# Redesigning a minibinder for acylphosphatase

The target is acylphosphatase from Clostridium.

Target sequence: MVRYYIIVDGRVQGVGFRFFCTMTARKYDLTGWVRNMENGMVEMEVQGDDSSITKYIKDIKKGNRFIRVDELYQKKIEILPNERTFTEKY

Starting binder: MPEPSFEEVEAMLKKQLSPEEYERFLNAFKTGDYDLFEELLKKVPEVSIIDAVNFSMEKHFGEEENQ

All structures and binding outcomes here are computed predictions, untested by experiment.

## Round 1: Phe29Leu, Gly32Ile, Ile50Trp

Could these replacements cost the binder some grip, compared with the starting design as reference?

Prediction: Yes, the grip loosens greatly.

In the reference, binder Phe29 rests on target Phe19, which Gly32 grazes, and Ile50 lies against target Phe20 and Thr24. The variant has no reliable placement. Lost aromatic contact or crowding could be responsible.

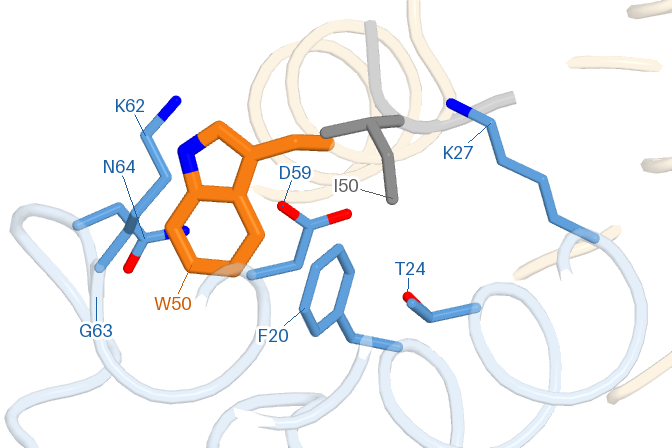
Ile50Trp near target Phe20 and Thr24, with the old side chain gray, the new one orange and target residues blue. Here and below, any dashes link polar atoms that lie close in one sampled model; only those that persist from model to model count as bonds in the text.

## Round 2: Met57Val

How does Met57Val affect binding?

Prediction: Unfavourably; binding suffers.

From binder helix 4, Met57 reaches target Gly16, Asn64, Phe66 and Ile67. Valine retains only Phe66, suggesting that this short, branched side chain cannot span the two target loops.

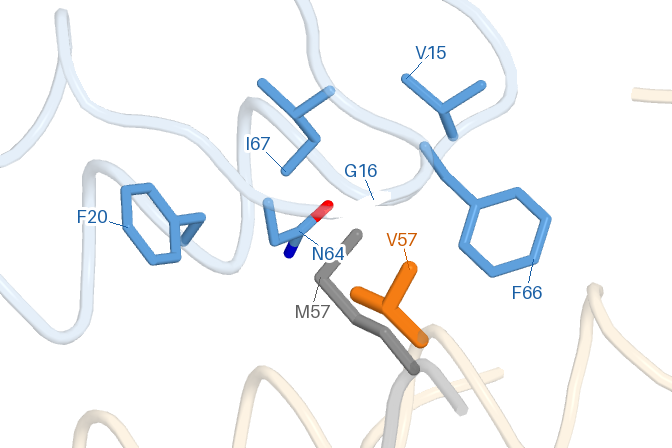
Met57Val beside target Gly16, Asn64, Phe66 and Ile67.

## Round 3: Asn54Tyr, Glu58Trp, Phe61Asn

Does this helix 4 variant outperform the reference?

Prediction: No, it underperforms badly.

Binder Asn54 originally hydrogen-bonds to target Asn64, Glu58 pairs with target Arg65, and Phe61 covers target Gly14, Val15, Gly16 and Phe66. The variant finds no convincing pose, perhaps because polar pairing and aromatic cover are disturbed together.

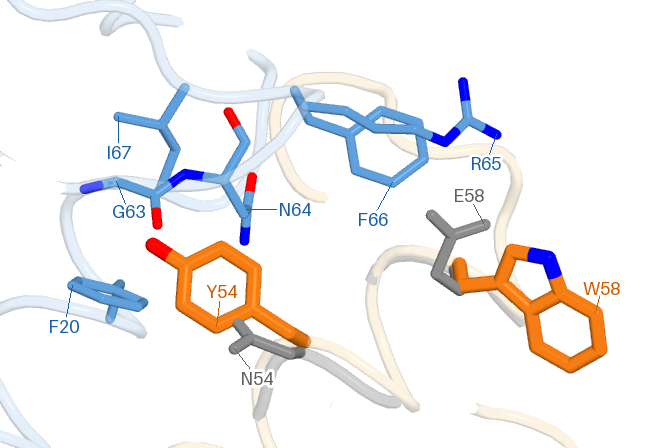
Asn54Tyr and Glu58Trp laid onto the reference pose, near target Asn64, Arg65 and Phe66.

## Round 4: Val53Ile, Gly62Met, Glu65Gln

Would these replacements be expected to raise or lower binding?

Prediction: Lower it, most likely by a lot.

Binder Val53 nestles among target Phe19, Phe20 and Met23, Gly62 skims target Arg65 and Phe66, and Glu65 forms a salt bridge with that arginine. Added bulk or lost charge may hurt, but no dependable complex emerges to show which.

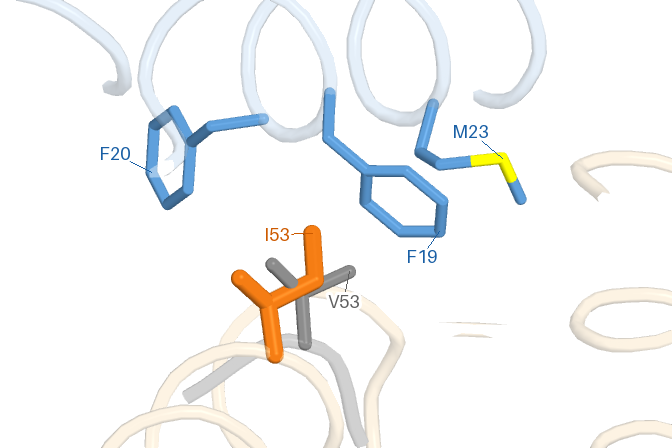
Val53Ile among target Phe19, Phe20 and Met23.

## Round 5: Phe6Asp

Could Phe6Asp weaken the binder's hold?

Prediction: No, the hold stays about as before.

Neither side chain at this helix 1 position keeps contact with the target, which fits the outcome. The starting design remains the reference.

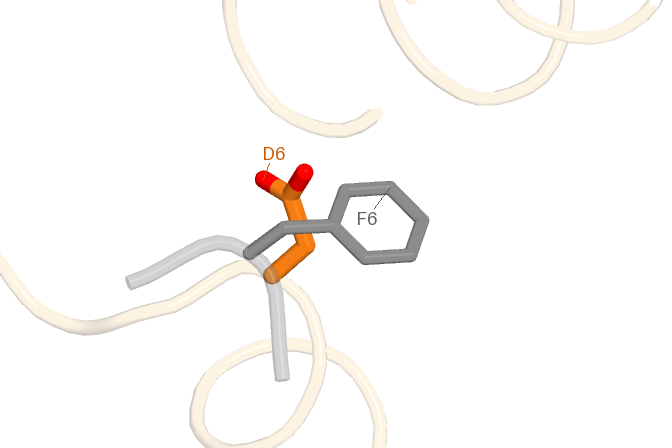
Phe6Asp, with no target residue close enough to draw.

## Round 6: Asp35Tyr, Phe37Asn, Ile49Asp

What effect do these replacements have on binding?

Prediction: A strongly unfavourable one.

In the reference, binder Asp35 pairs with target Arg26, Phe37 presses on target Phe19 and Met23, and Ile49 meets target Met23 and Lys27. The variant cannot be placed reliably, plausibly because it removes a salt bridge and turns greasy contacts polar.

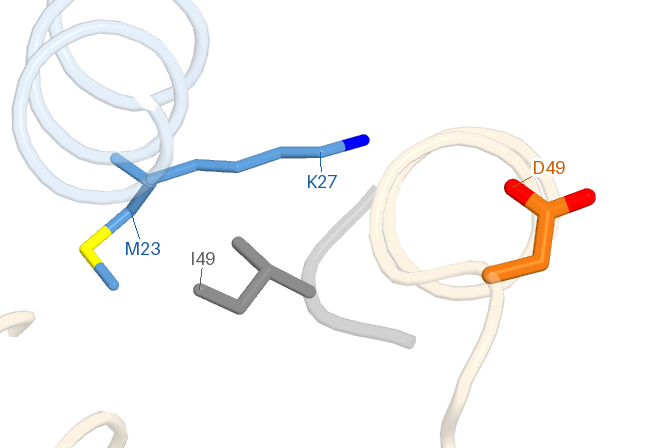
Ile49Asp laid onto the reference pose, beside target Met23 and Lys27.

## Round 7: Asn54Glu

Does Asn54Glu alone beat the reference?

Prediction: No, it falls far behind.

Binder Asn54, which hydrogen-bonds to target Asn64, gives way to a longer, charged residue, and the binding pose becomes uncertain. Glutamate appears to fit poorly among these particular neighbours.

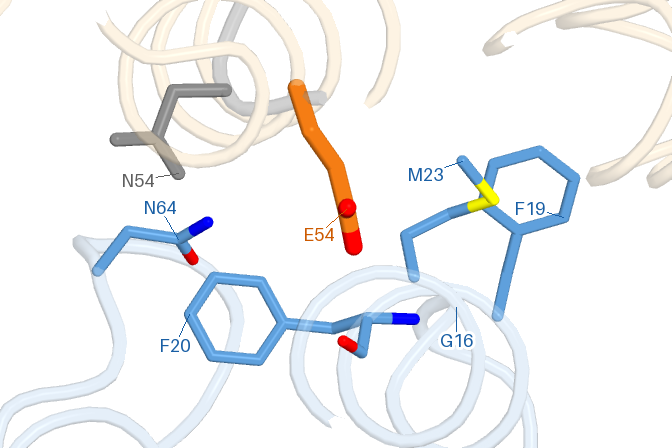
Asn54Glu laid onto the reference pose, near target Phe20 and Asn64.

## Round 8: Tyr34Phe, Asp35Glu, Asn54Asp

Should binding rise or fall with these replacements?

Prediction: Fall, most likely.

In binder helix 3, Phe34 keeps tyrosine's contacts with target Phe19, Thr22 and Met23, but loses Arg26 and the hydrogen bond to Glu88. Binder Glu35 only brushes target Arg26, where Asp35 makes a salt bridge. Since binder Asp54 still bonds to target Asn64, the helix 3 losses seem the likelier cause.

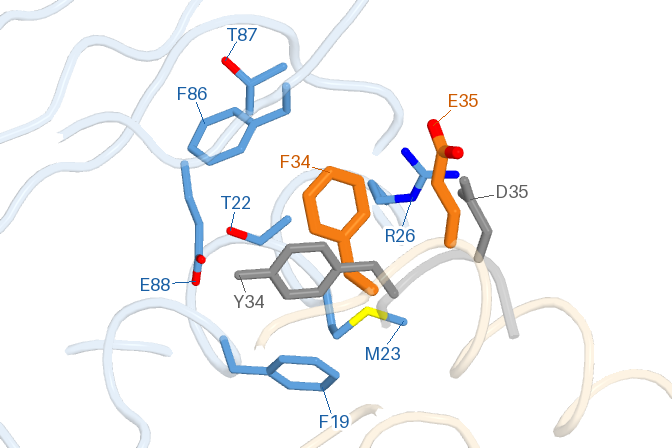
Tyr34Phe and Asp35Glu near target Phe19, Arg26 and Glu88.

## Round 9: Tyr34Phe, Glu38Arg, Glu58Lys

Could this combination cost the binder some grip?

Prediction: Yes, a great deal.

Binder Glu38 and Glu58 form salt bridges with target Arg26 and Arg65, respectively, so reversing their charges probably brings repulsion. Binder Phe34 also lacks the hydroxyl for bonding to target Glu88. No trustworthy pose results.

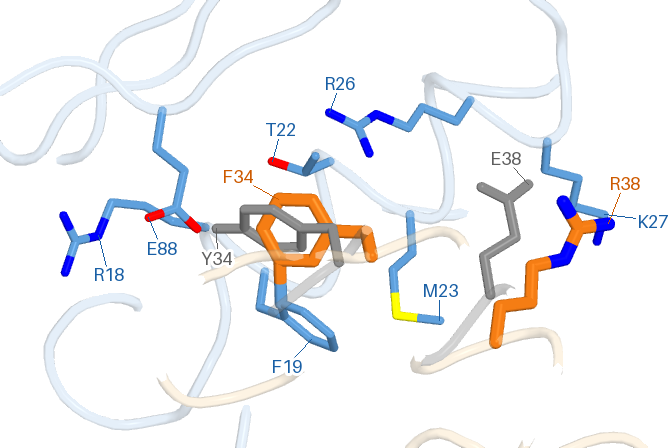
Tyr34Phe and Glu38Arg near target Met23, Arg26 and Glu88.

## Round 10: Ala28Phe, Gly32Val, Phe61Met

How would you characterise this variant's effect on binding?

Prediction: Unfavourable; binding suffers severely.

Binder Ala28 and Gly32 just reach target Phe19 and may lack room to grow. Methionine also removes the flat ring covering target Gly14, Val15, Gly16 and Phe66. The variant has no settled placement, and either explanation remains possible.

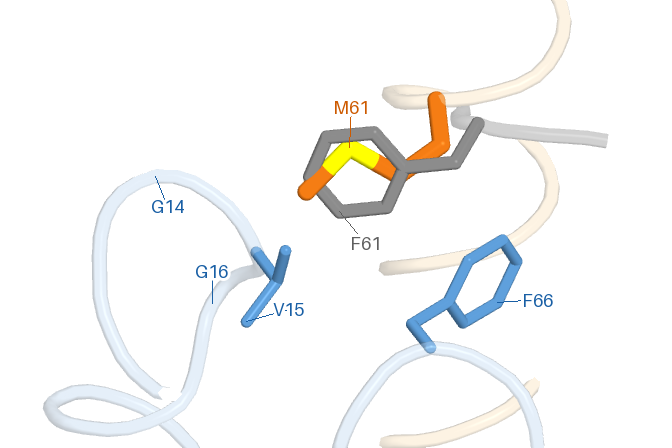
Phe61Met beside target Gly14, Val15, Gly16 and Phe66.

## Round 11: Tyr34Pro, Leu36Ile, Ile50Leu

Is it fair to say this variant outperforms the reference?

Prediction: Yes, it does.

Binder Pro34 keeps target Phe19, Thr22 and Arg26 but gives up Met23 and Glu88. Binder Leu50 stays on target Phe20, Ile36 makes no lasting contact, and Glu38 slips off target Met23. Proline may suit the early part of helix 3, but the contacts do not explain the gain. All three replacements enter the new reference.

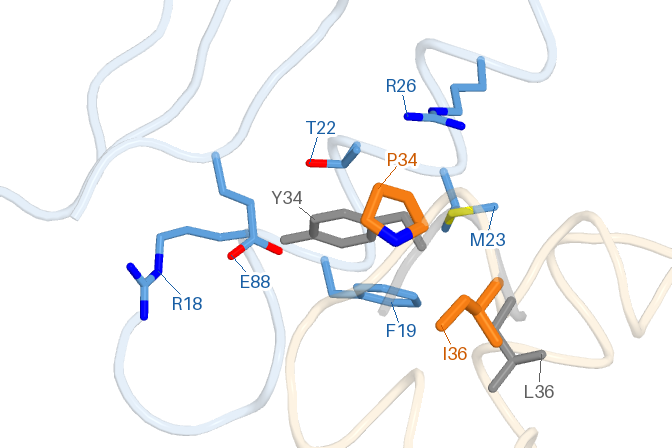
Tyr34Pro and Leu36Ile, with target Phe19, Thr22 and Arg26.

## Round 12: Asn54Glu, Ser56Ala, Met57Gln

Relative to the new reference, would these replacements raise or lower binding?

Prediction: Raise it, most likely.

Binder Gln57 trades some of methionine's packing for hydrogen bonds to target Asn64 and the Val15 backbone, while keeping Phe66. Binder Glu54 lies against target Asn64 and Phe66 without asparagine's hydrogen bond, and Ala56 stays off the interface.

Asn54Glu alone fares badly in round 7, so context matters: perhaps Gln57 now takes over the bond to target Asn64. All three are carried forward.

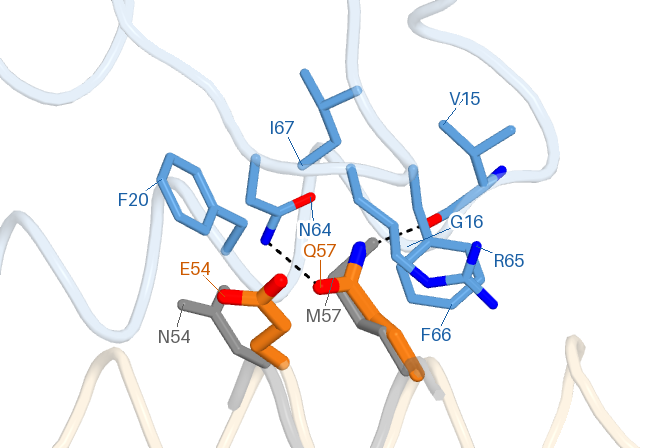
Met57Gln and Asn54Glu near target Val15, Asn64 and Phe66.

## Round 13: Pro34Tyr, Gln57Arg, Glu58Leu

Might these replacements loosen the binder's grip?

Prediction: Yes, sharply.

Binder Tyr34 regains its bond to target Glu88. However, Arg57 exchanges glutamine's hydrogen bonds for one to the target Gly14 backbone, and Leu58 touches target Arg65 without a salt bridge. Nearby packing shifts too. Making this region more positive beside a target arginine may be costly. The reference stands.

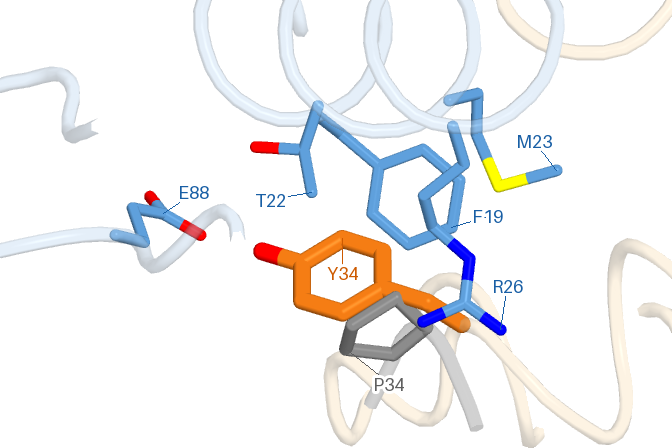
Pro34Tyr near target Phe19, Arg26 and Glu88.

## Round 14: Phe6Asp

What does Phe6Asp do to binding in the current reference?

Prediction: It is favourable; binding improves.

Where binder Phe6 has no steady partner, Asp6 forms a salt bridge with target Arg65. Binder Leu50 also gains contact with target Asp59. The same replacement is neutral in round 5, so the intervening changes may bring the arginine within reach. Asp6 is kept.

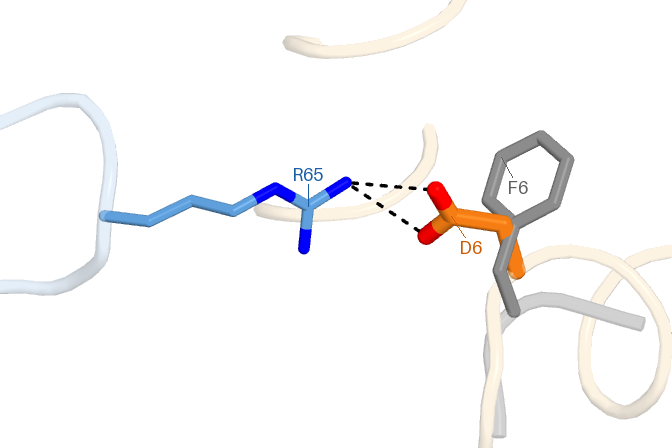
Phe6Asp beside target Arg65.

## Round 15: Asp6Pro, Asp33Lys, Glu54Arg

Does this variant surpass the reference?

Prediction: No, it underperforms.

In this reference, binder Asp6 and Glu54 both pair with target Arg65. Pro6 loses contact and Arg54 merely grazes target Asn64 and Phe66, while binder loop position 33 stays marginal to target Phe19. The lost salt bridges probably explain the decline.

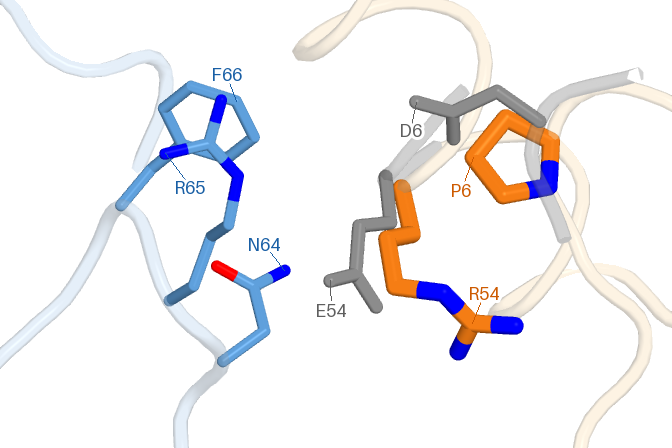
Glu54Arg and Asp6Pro, with target Asn64, Arg65 and Phe66.

## Round 16: Glu38Met, Glu58Gly, Gly62Glu

Would you expect these replacements to raise or lower binding?

Prediction: Neither; it likely stays about the same.

Binder Met38 trades a salt bridge with target Arg26 for packing against Met23. Binder Gly58 gives up the bridge to target Arg65, Glu62 finds no partner, and Phe61 leaves target Gly14. The new packing and remaining acids may cushion these losses. None of the replacements is kept.

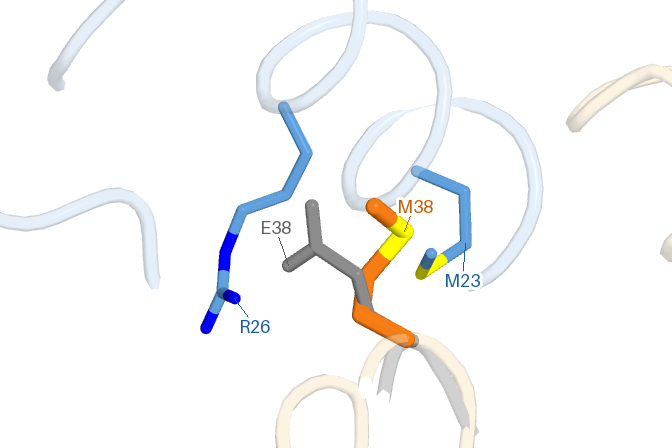
Glu38Met beside target Met23 and Arg26.

## Round 17: Glu3Pro, Gly62Glu, Glu65Ala

Could this set cost the binder some of its hold?

Prediction: No, the hold tightens.

Binder position 3, in a loop, and positions 62 and 65, in helix 4, have no persistent target contact before or after; Glu65's original salt bridge is already absent. Binder Phe61 loses target Gly14. The contacts leave the gain unexplained, and all three replacements are kept.

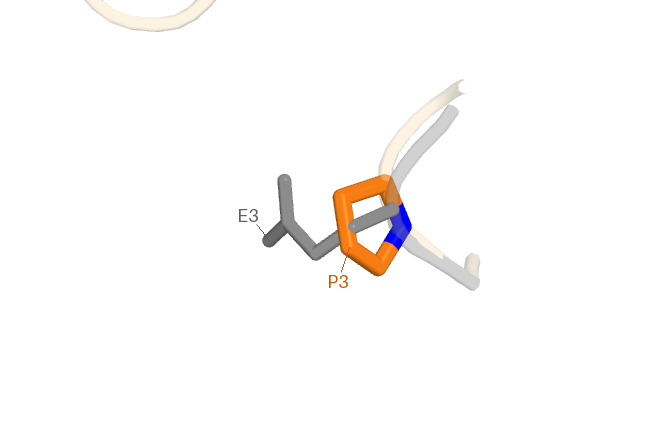
Glu3Pro, with no target residue close enough to draw.

## The resulting design

The round 17 variant is the overall best, predicted to bind far better than the start, with a confidently modelled interface. It carries Glu3Pro, Phe6Asp, Tyr34Pro, Leu36Ile, Ile50Leu, Asn54Glu, Ser56Ala, Met57Gln, Gly62Glu and Glu65Ala.

Final sequence: MPPPSDEEVEAMLKKQLSPEEYERFLNAFKTGDPDIFEELLKKVPEVSILDAVEFAQEKHFEEEANQ

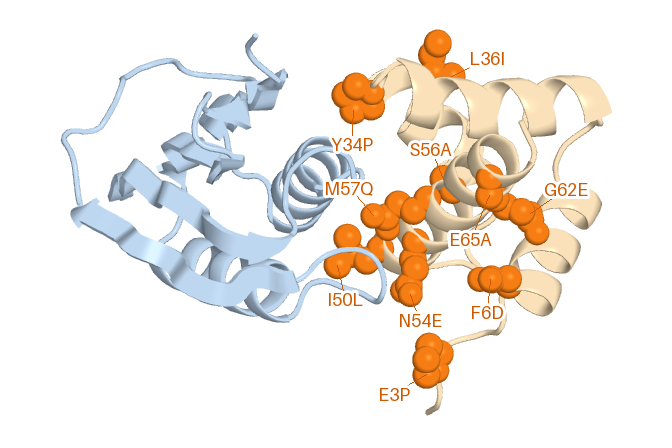
The whole final complex, with the target pale blue, the binder pale orange and side chains that differ from the start as orange spheres.

## What this target wants from a binder

The predictions favor nonpolar cover over target Phe19, Phe20 and Met23, supplied by binder Phe29, Pro34, Phe37, Ile49, Leu50 and Val53. At the target loops, they favor an aromatic residue at binder position 61, against target Val15 and Phe66, and a side chain with reach at 57, where glutamine hydrogen-bonds to target Asn64 and the Val15 backbone.

They also favor acids facing the target's arginines: binder Asp35 and Glu38 for Arg26, and binder Asp6, Glu54 and Glu58 for Arg65. Not every bridge appears essential, and Asp6 and Glu54 feature in improvements only once other positions change.

The predictions argue against positive charges facing those arginines, valine at binder position 57, polar replacements at 37 and 49, and added bulk around target Phe19 and Phe20. Apart from the valine, these cautions are inferred from replacements made in groups.